# Reading the interface between a minibinder and a PIN domain

The binder covers a mostly helical surface on its target, a PIN domain-containing protein from Sulfolobaceae. Aromatic and aliphatic side chains form a patch there, bordered by lysines and a polar loop.

Target sequence: MRKYILDANIIFQFFSGSPNVKKYLLNNDEKFVNAVNLSEFAYHYARKFGLRASSVKLNYLLTFINLVEIDKTLAEIASKIRLKYNLSLDDSFLIATAEVIEGIVVASDHELAERTAKDYNVEFIL

Starting minibinder, 87 residues: SALKNKIRRFVRAGLEAEADTEDQIQKLIRFVRRRYPQVNEKKLRRALREIYKKGNALLAAGETPLSEIVELMATGAYDAALELAGQ

Here is the predicted structure of the unmutated complex.
Amino acid sequence: MRKYILDANIIFQFFSGSPNVKKYLLNNDEKFVNAVNLSEFAYHYARKFGLRASSVKLNYLLTFINLVEIDKTLAEIASKIRLKYNLSLDDSFLIATAEVIEGIVVASDHELAERTAKDYNVEFIL
Amino acid sequence: SALKNKIRRFVRAGLEAEADTEDQIQKLIRFVRRRYPQVNEKKLRRALREIYKKGNALLAAGETPLSEIVELMATGAYDAALELAGQ
Repeated sequence: MRKYILDANIIFQFFSGSPNVKKYLLNNDEKFVNAVNLSEFAYHYARKFGLRASSVKLNYLLTFINLVEIDKTLAEIASKIRLKYNLSLDDSFLIATAEVIEGIVVASDHELAERTAKDYNVEFIL
Repeated sequence: SALKNKIRRFVRAGLEAEADTEDQIQKLIRFVRRRYPQVNEKKLRRALREIYKKGNALLAAGETPLSEIVELMATGAYDAALELAGQ
């Protein structure tokens, strides 16, 4: 059973009805999202559909996706990753979460993978 | 009981989020079969579709017989489970 680490875009695509993303999120493998990436999803969803809609989607998501809370260990790992790969804050926490969970990053774009592929497992869904 | 609570939370939150019924059924099948791999997927899907037909009020209240149906199927009592789902 594999462990997948989700970013905000993948979660948004799930709620937008993407068949490929739905197949992954509804299967039996474990899914994880850190609080930084979850916040990015909730923010973008609320901008488009309102705060109430964002809240109910977030509550639903967390009934079958595992939340990874931000602690000192994760913060320190994310800081080192950010320095090493010159990543955004969001991407640094995404990769740090994959390190801590020993999971596979699910990505919809190649730039993050190119910067980090030597050291981390990244899979593309499309 | 842990599965019962997980199912209740999942169903309630999904109804509030207006989640796709087939998405919910597919995930419920995965929850149940992860705990009880012996449960027949086709019969479970049939029972879940009957439950979701009954409407959101019963599902939202958390008073649906989902846990009872799962327990019956886990023991092989499929006819009883399907009868209960149809009520």

On binder helix 1, F10 rests against target Y60, T63 and F64, A13 meets target Y60, and A17 lies against target V56, K57 and Y60. Binder A19, in the following loop, also touches Y60. From helix 2, binder D23 pairs with target K22, binder K27 and F31 meet target F64, and binder R34 reaches target M1.

The structures and every effect on binding described here come from computation, not from measurement. Each step edits the binder and compares it with the reference, the best design so far.

## 1. F10H/R30I

F10H/R30I is predicted to impair binding. Histidine at binder position 10 keeps the contact with target T63 but loses Y60 and F64. On helix 2, I30 settles against target L26 and N27, which arginine only grazed. Lost aromatic packing is a plausible cost, although the edits are not separated and neighbouring contacts also shift.

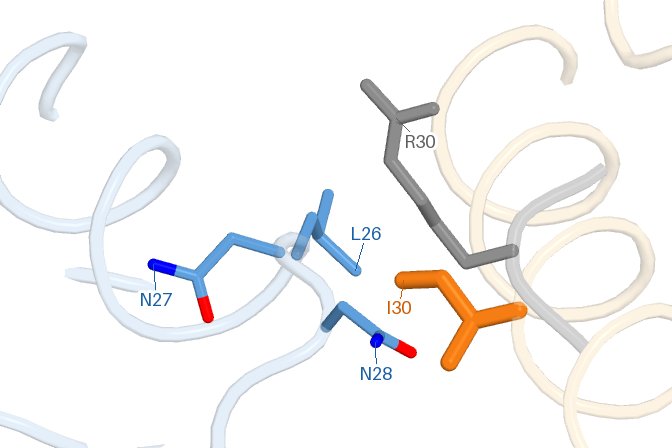
R30I beside target L26, N27 and N28, with the old side chain gray, the new one orange and target residues blue. Each close-up shows one of several predicted models, with close polar atoms joined by dashes; the description keeps to bonds found in a majority of the models.

## 2. A17T/A19E

With A17T/A19E, the design is far less likely to bind, by the model, and has no reliable placement on the target. Both alanines lie against target Y60 in the reference. A branched threonine may crowd that close approach, and glutamate may bring a charge where it is poorly solvated.

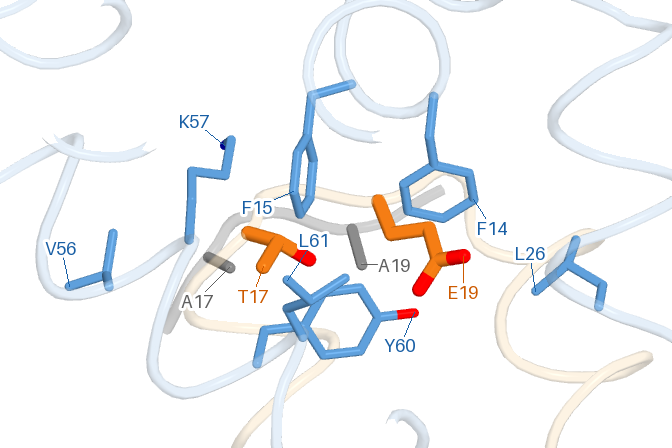
A17T/A19E laid onto the reference pose, with target residues including V56, K57 and Y60.

## 3. A17W/R34E

The modelled interface deteriorates sharply with A17W/R34E. No dependable pose emerges, so only the old contacts offer clues. Tryptophan may be too large for the space that binder A17 fills beside target V56, K57 and Y60. Reversing the charge of binder R34, next to target M1, could also contribute.

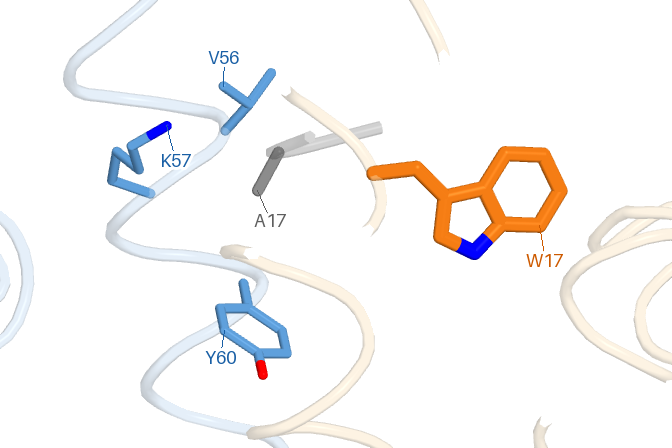
A17W superimposed on the reference pose, beside target V56, K57 and Y60.

## 4. R9E/F10L

R9E/F10L is predicted to impair binding severely, leaving the binder's position uncertain. Binder R9 only brushes target T63, whereas F10 spans target Y60, T63 and F64. Leucine is hydrophobic but may fit these rings less well than a flat phenylalanine; the charge reversal remains another possible cause.

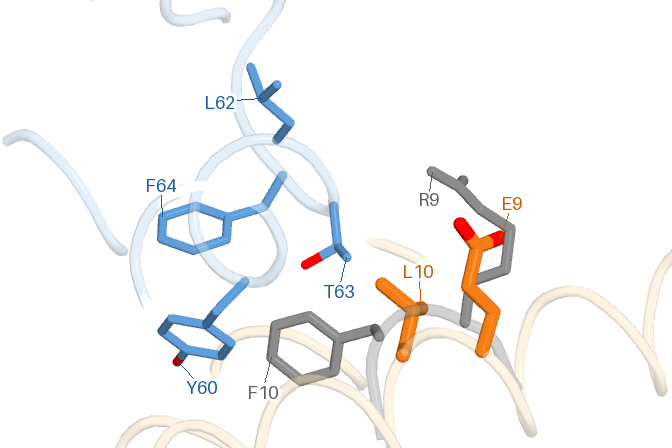
R9E/F10L with target Y60, L62, T63 and F64.

## 5. F10L/R34T

By the model, F10L/R34T is much less likely to bind. Again there is no trustworthy pose. Threonine shortens the side chain that reached target M1, but the edit shared with step 4 is F10L. That casts suspicion on losing the ring, without isolating it.

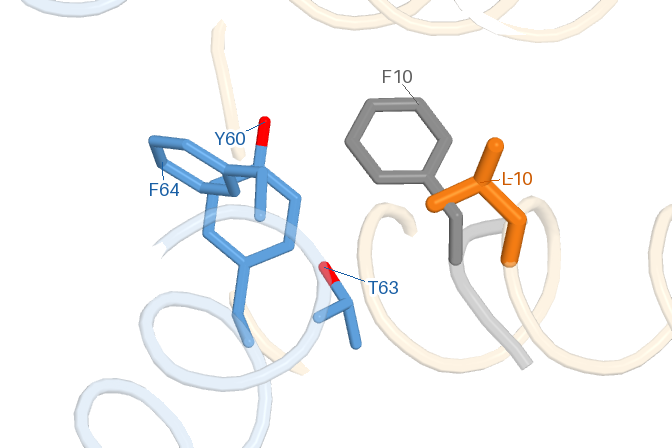
F10L beside target Y60, T63 and F64.

## 6. A13F/E16W

A13F/E16W makes the modelled interface deteriorate greatly, and no bound arrangement is convincing. In the reference, binder A13 sits against target Y60 and E16 skims target V56. Large rings on this part of helix 1 may keep it from approaching the target helix.

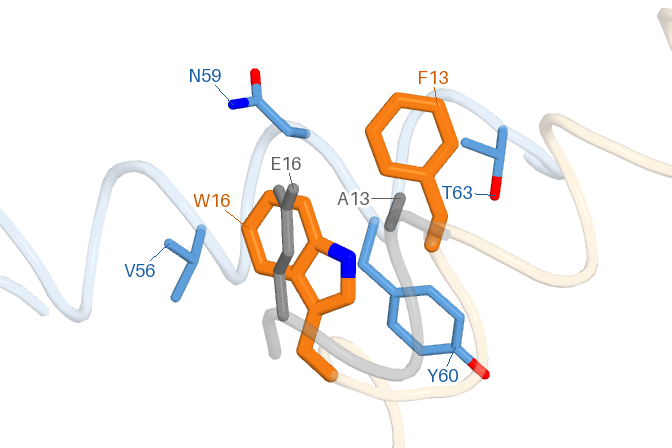
A13F/E16W laid onto the reference pose, with target V56, N59, Y60 and T63.

## 7. R30N

R30N leaves predicted binding about the same. Where arginine made only glancing contact, asparagine hydrogen-bonds to the backbone of target L26 and N27 and rests on N28. Binder Q24 gains a hydrogen bond to target Y60, but binder A17 loses its packing against target V56 and K57. Gains and losses may cancel, and the edit is not kept.

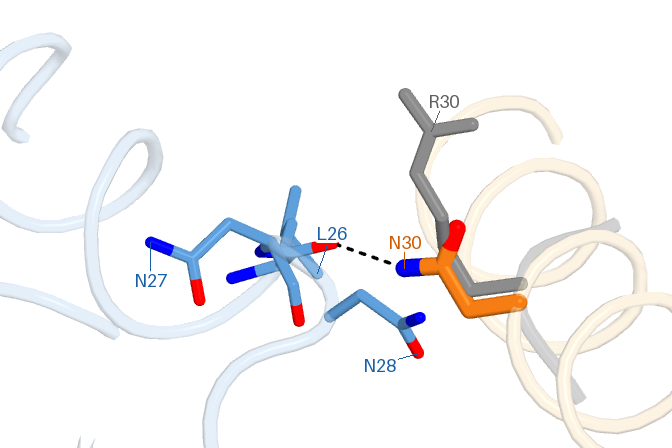
R30N next to target L26, N27 and N28.

## 8. R9Q/E16D

The R9Q/E16D variant is far less likely to bind, by the model, and cannot be placed with confidence. The contacts do not explain this, since binder R9 and E16 hardly reach the target. Aspartate favors helices less than glutamate does, so an effect on helix 1 itself is possible.

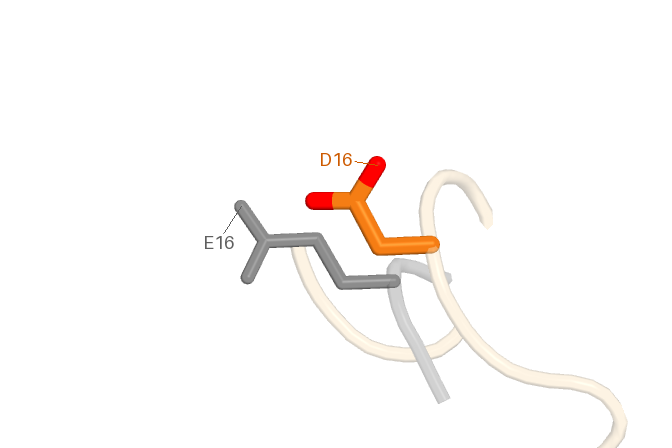
E16D overlaid on the reference pose, with no target residue near enough to draw.

## 9. A17G/R30Y

A17G/R30Y is predicted to impair binding greatly, with no reliable complex to inspect. Glycine removes the methyl group facing target V56, K57 and Y60 and may loosen helix 1. Tyrosine adds a rigid ring near target N27 and N28. Either edit could be responsible.

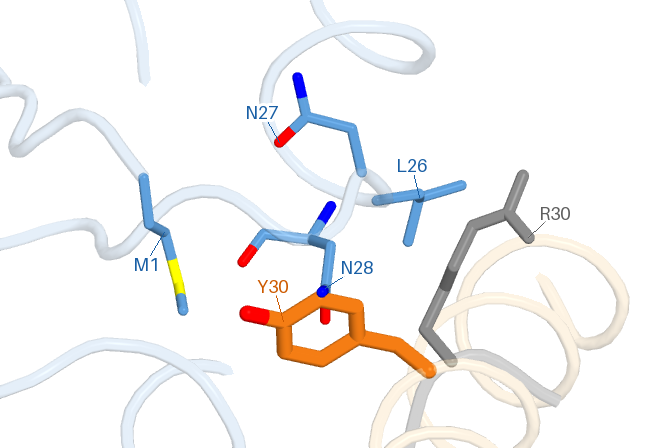
R30Y placed on the reference pose, near target M1, L26, N27 and N28.

## 10. K27V

With K27V, the modelled interface improves greatly. Binder K27 lay against target L26 and F64 and hydrogen-bonded to the backbone of target N27, but its positive charge sat near target K31. Valine keeps only the F64 contact. Binder Q26 now meets target L26, and binder R30 takes over the backbone bond, though it too approaches target K31.

The likely lesson is that a charge is costly at this hydrophobic spot, even when its side chain makes several contacts. K27V is carried forward in the new reference.

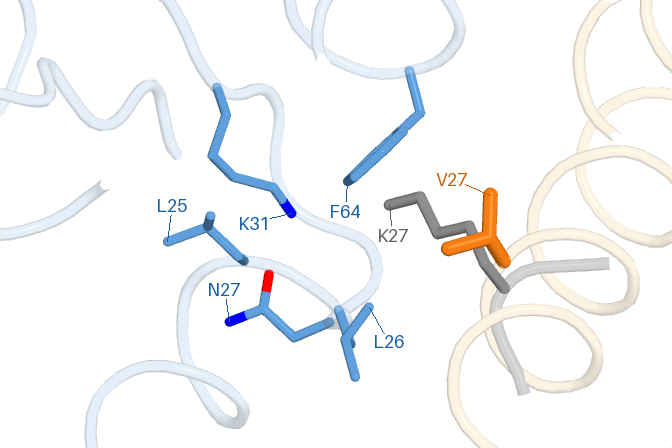
K27V among target L25, L26, N27, K31 and F64.

## 11. V27I/R30N

V27I/R30N is predicted to improve binding. Isoleucine, one carbon larger, reaches target L26 as well as F64. Binder N30 hydrogen-bonds to the backbone of target L26 and N27 without arginine's charge. Binder R34 gains a bond to the backbone of target D29, while moving near target K31.

R30N alone was neutral in step 7, which suggests a role for the fuller packing, but that was a different background. Both edits enter the reference.

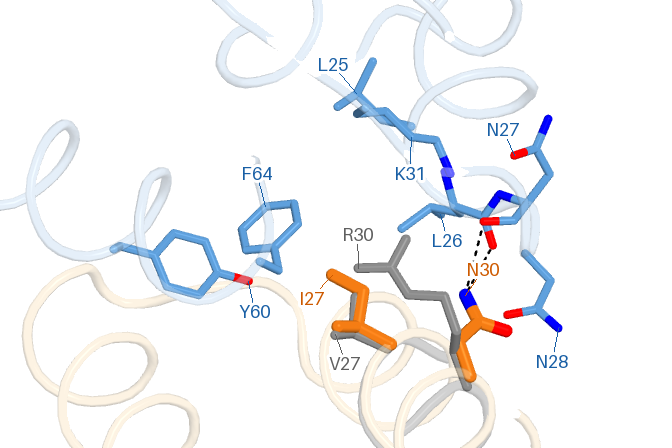
V27I/R30N with target residues including L26, N27, N28 and F64.

## 12. D23V/R34D

The model rates D23V/R34D less likely to bind. Binder V23 still touches target L26 but cannot form the salt bridge to K22. The short binder D34 loses arginine's hydrogen bonds to target N28 and D29. Both edits remove polar links at the rim, and either loss could account for the result.

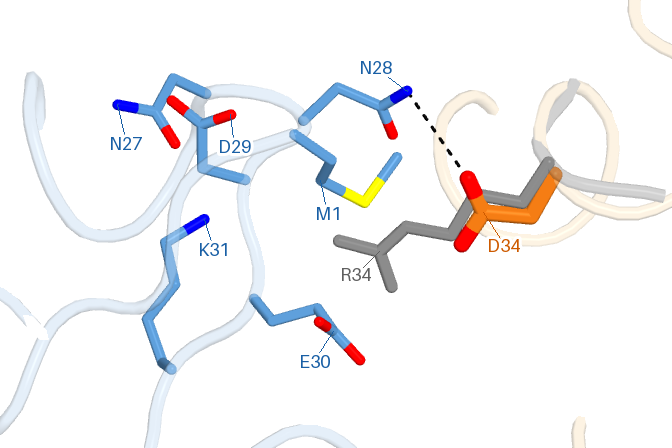
R34D near target M1 and the stretch from N27 to K31.

## 13. I27V/N30I

Predicted binding is essentially unchanged by I27V/N30I. Valine gives up target L26 while retaining F64, and binder I30 trades backbone hydrogen bonds for packing against target N27 and N28. Binder A17 also gains contact with target V56. The added packing may offset the losses. The reference stays as it is.

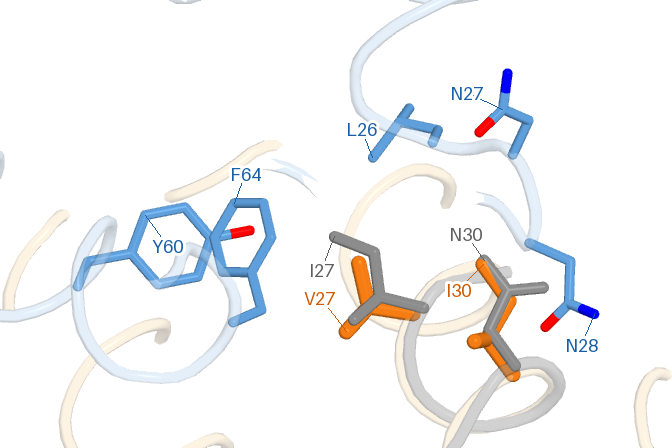
I27V/N30I beside target L26, N27, N28, Y60 and F64.

## 14. F10H/E18G

The modelled interface holds about level with F10H/E18G. Histidine loses target F64 but stays against Y60 and hydrogen-bonds to T63. Binder position 18 has no lasting target contact before or after. Histidine lacked the Y60 contact in step 1, so its fit may depend on the surrounding residues. Neither edit is kept.

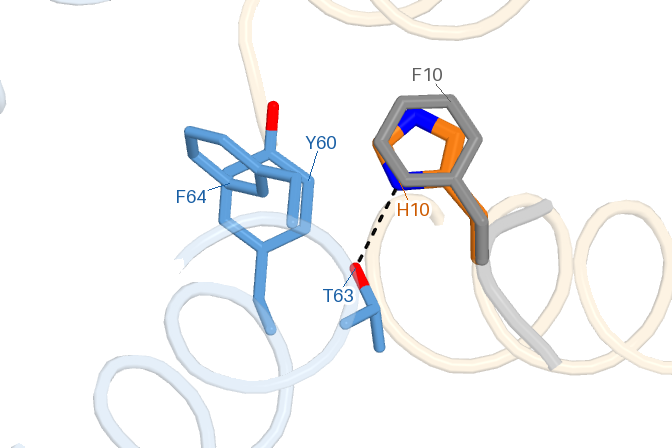
F10H with target Y60, T63 and F64.

## 15. D20F

D20F is predicted to impair binding strongly. Binder D20 only grazes target K22, and phenylalanine finds no steady partner, so direct contacts explain little. Elsewhere, binder F10 loses target F64, binder Q24 loses its hydrogen bond to target Y60, and binder R34 stops packing against target N28. The aspartate may help shape the loop that positions both helices.

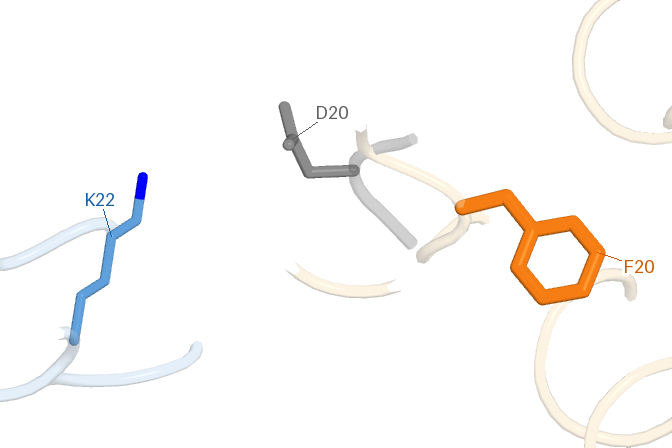
D20F near target K22.

## 16. Q24M/N30V

With Q24M/N30V, the design is more likely to bind, by the model. Methionine lies against target Y60 without glutamine's hydrogen bond, and valine stays against target N28 without asparagine's backbone bonds. Binder A17 regains packing with target V56 and K57.

Polar groups must shed water to pair at an interface, so nonpolar contact may be the cheaper option here. Neither edit is tested alone, and both join the reference.

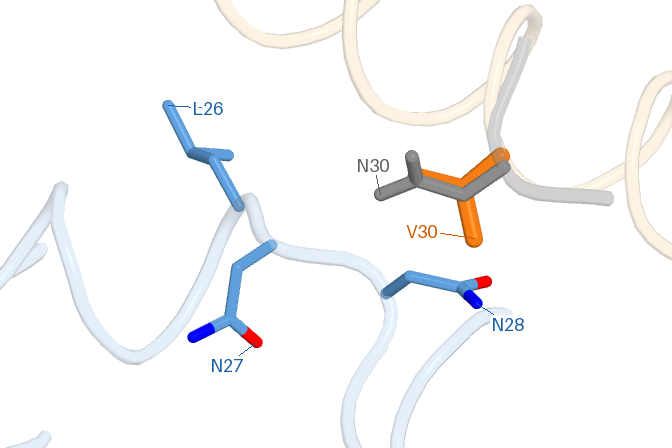
N30V beside target L26, N27 and N28.

## 17. A13L/F31I

The modelled interface deteriorates with A13L/F31I. Leucine adds target N59 and T63 to alanine's contact with Y60, but binder I31 fails to reach target F64, and binder M24 loses target Y60. The wider reach at position 13 apparently does not repay these losses and may itself disturb the fit.

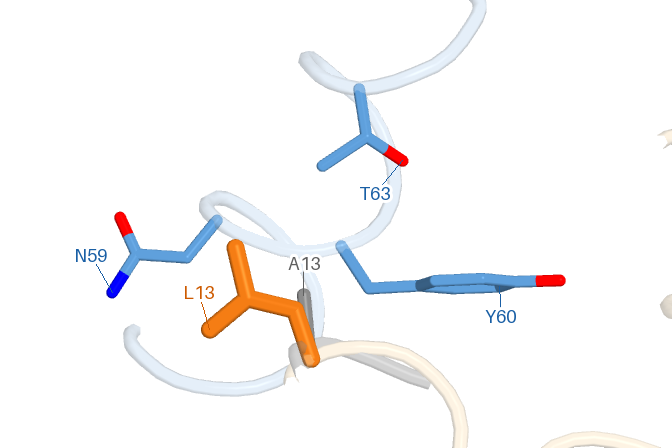
A13L against target N59, Y60 and T63.

## 18. F10I/I27Q

F10I/I27Q is much less likely to bind, according to the model. Binder I10 loses target Y60 and F64 and scarcely reaches T63. Binder Q27 hydrogen-bonds to target Y60 and T63 but leaves L26, while binder M24, V30 and F31 all lose their packing. New hydrogen bonds seem a poor exchange for this hydrophobic cluster.

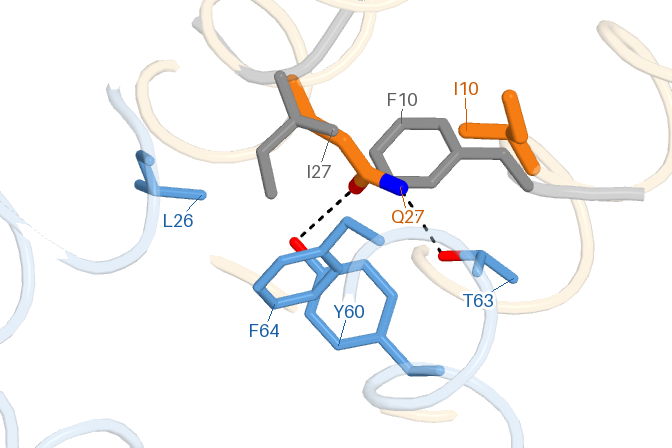
F10I/I27Q with target L26, Y60, T63 and F64.

## 19. I27W

I27W is predicted to impair binding severely. Tryptophan touches target L26 and F64 just as isoleucine does, yet binder F31 loses target F64 and binder R34 loses its bond to the backbone of target D29. New contacts from binder K6 and V30 do not compensate. The large ring probably displaces its neighbours, suggesting that size matters alongside hydrophobicity.

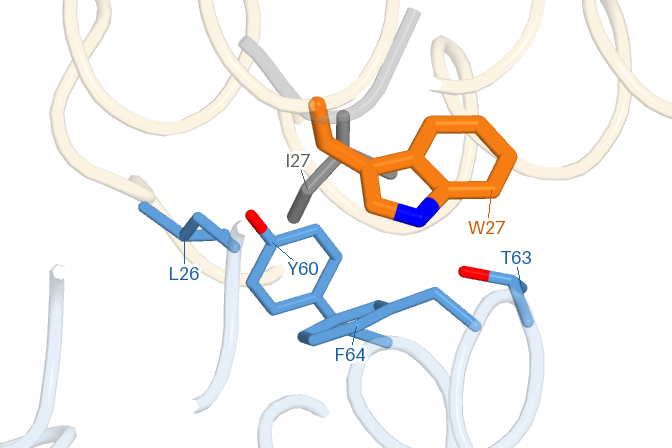
I27W among target L26, Y60, T63 and F64.

## What this target wants from a binder

The best design is the reference from step 16, carrying Q24M/K27I/R30V relative to the start. By the model, it is far more likely to bind than the starting design, and its interface is predicted with confidence.

Final sequence: SALKNKIRRFVRAGLEAEADTEDMIQILIVFVRRRYPQVNEKKLRRALREIYKKGNALLAAGETPLSEIVELMATGAYDAALELAGQ

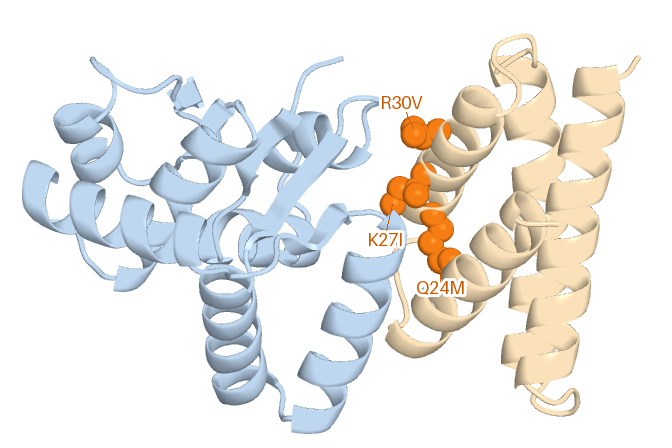
The final complex, with the target pale blue, the binder pale orange and side chains that differ from the start as orange spheres.

The predictions favor well-fitted hydrophobic cover for target L26, Y60 and F64. The clearest evidence is at binder position 27, which suits isoleucine or valine. Around it, they favor phenylalanine at binder positions 10 and 31, with histidine tolerated at 10 in one setting, and M24 beside target Y60. Small alanines suit binder positions 13, 17 and 19, although that evidence comes from paired edits.

At the rim, the favored design keeps binder D23 for its salt bridge to target K22 and binder R34 for hydrogen bonds to target N28 and D29. Binder position 30 is more permissive, accommodating valine, isoleucine or asparagine.

The predictions argue against lysine or tryptophan at binder position 27 and, less directly, against glutamine there, aliphatic replacements for F10, and added bulk where helix 1 approaches target Y60. They also favor keeping binder D20 and the R9 and E16 pair, which make little contact with the target but may support the shape that presents the interface.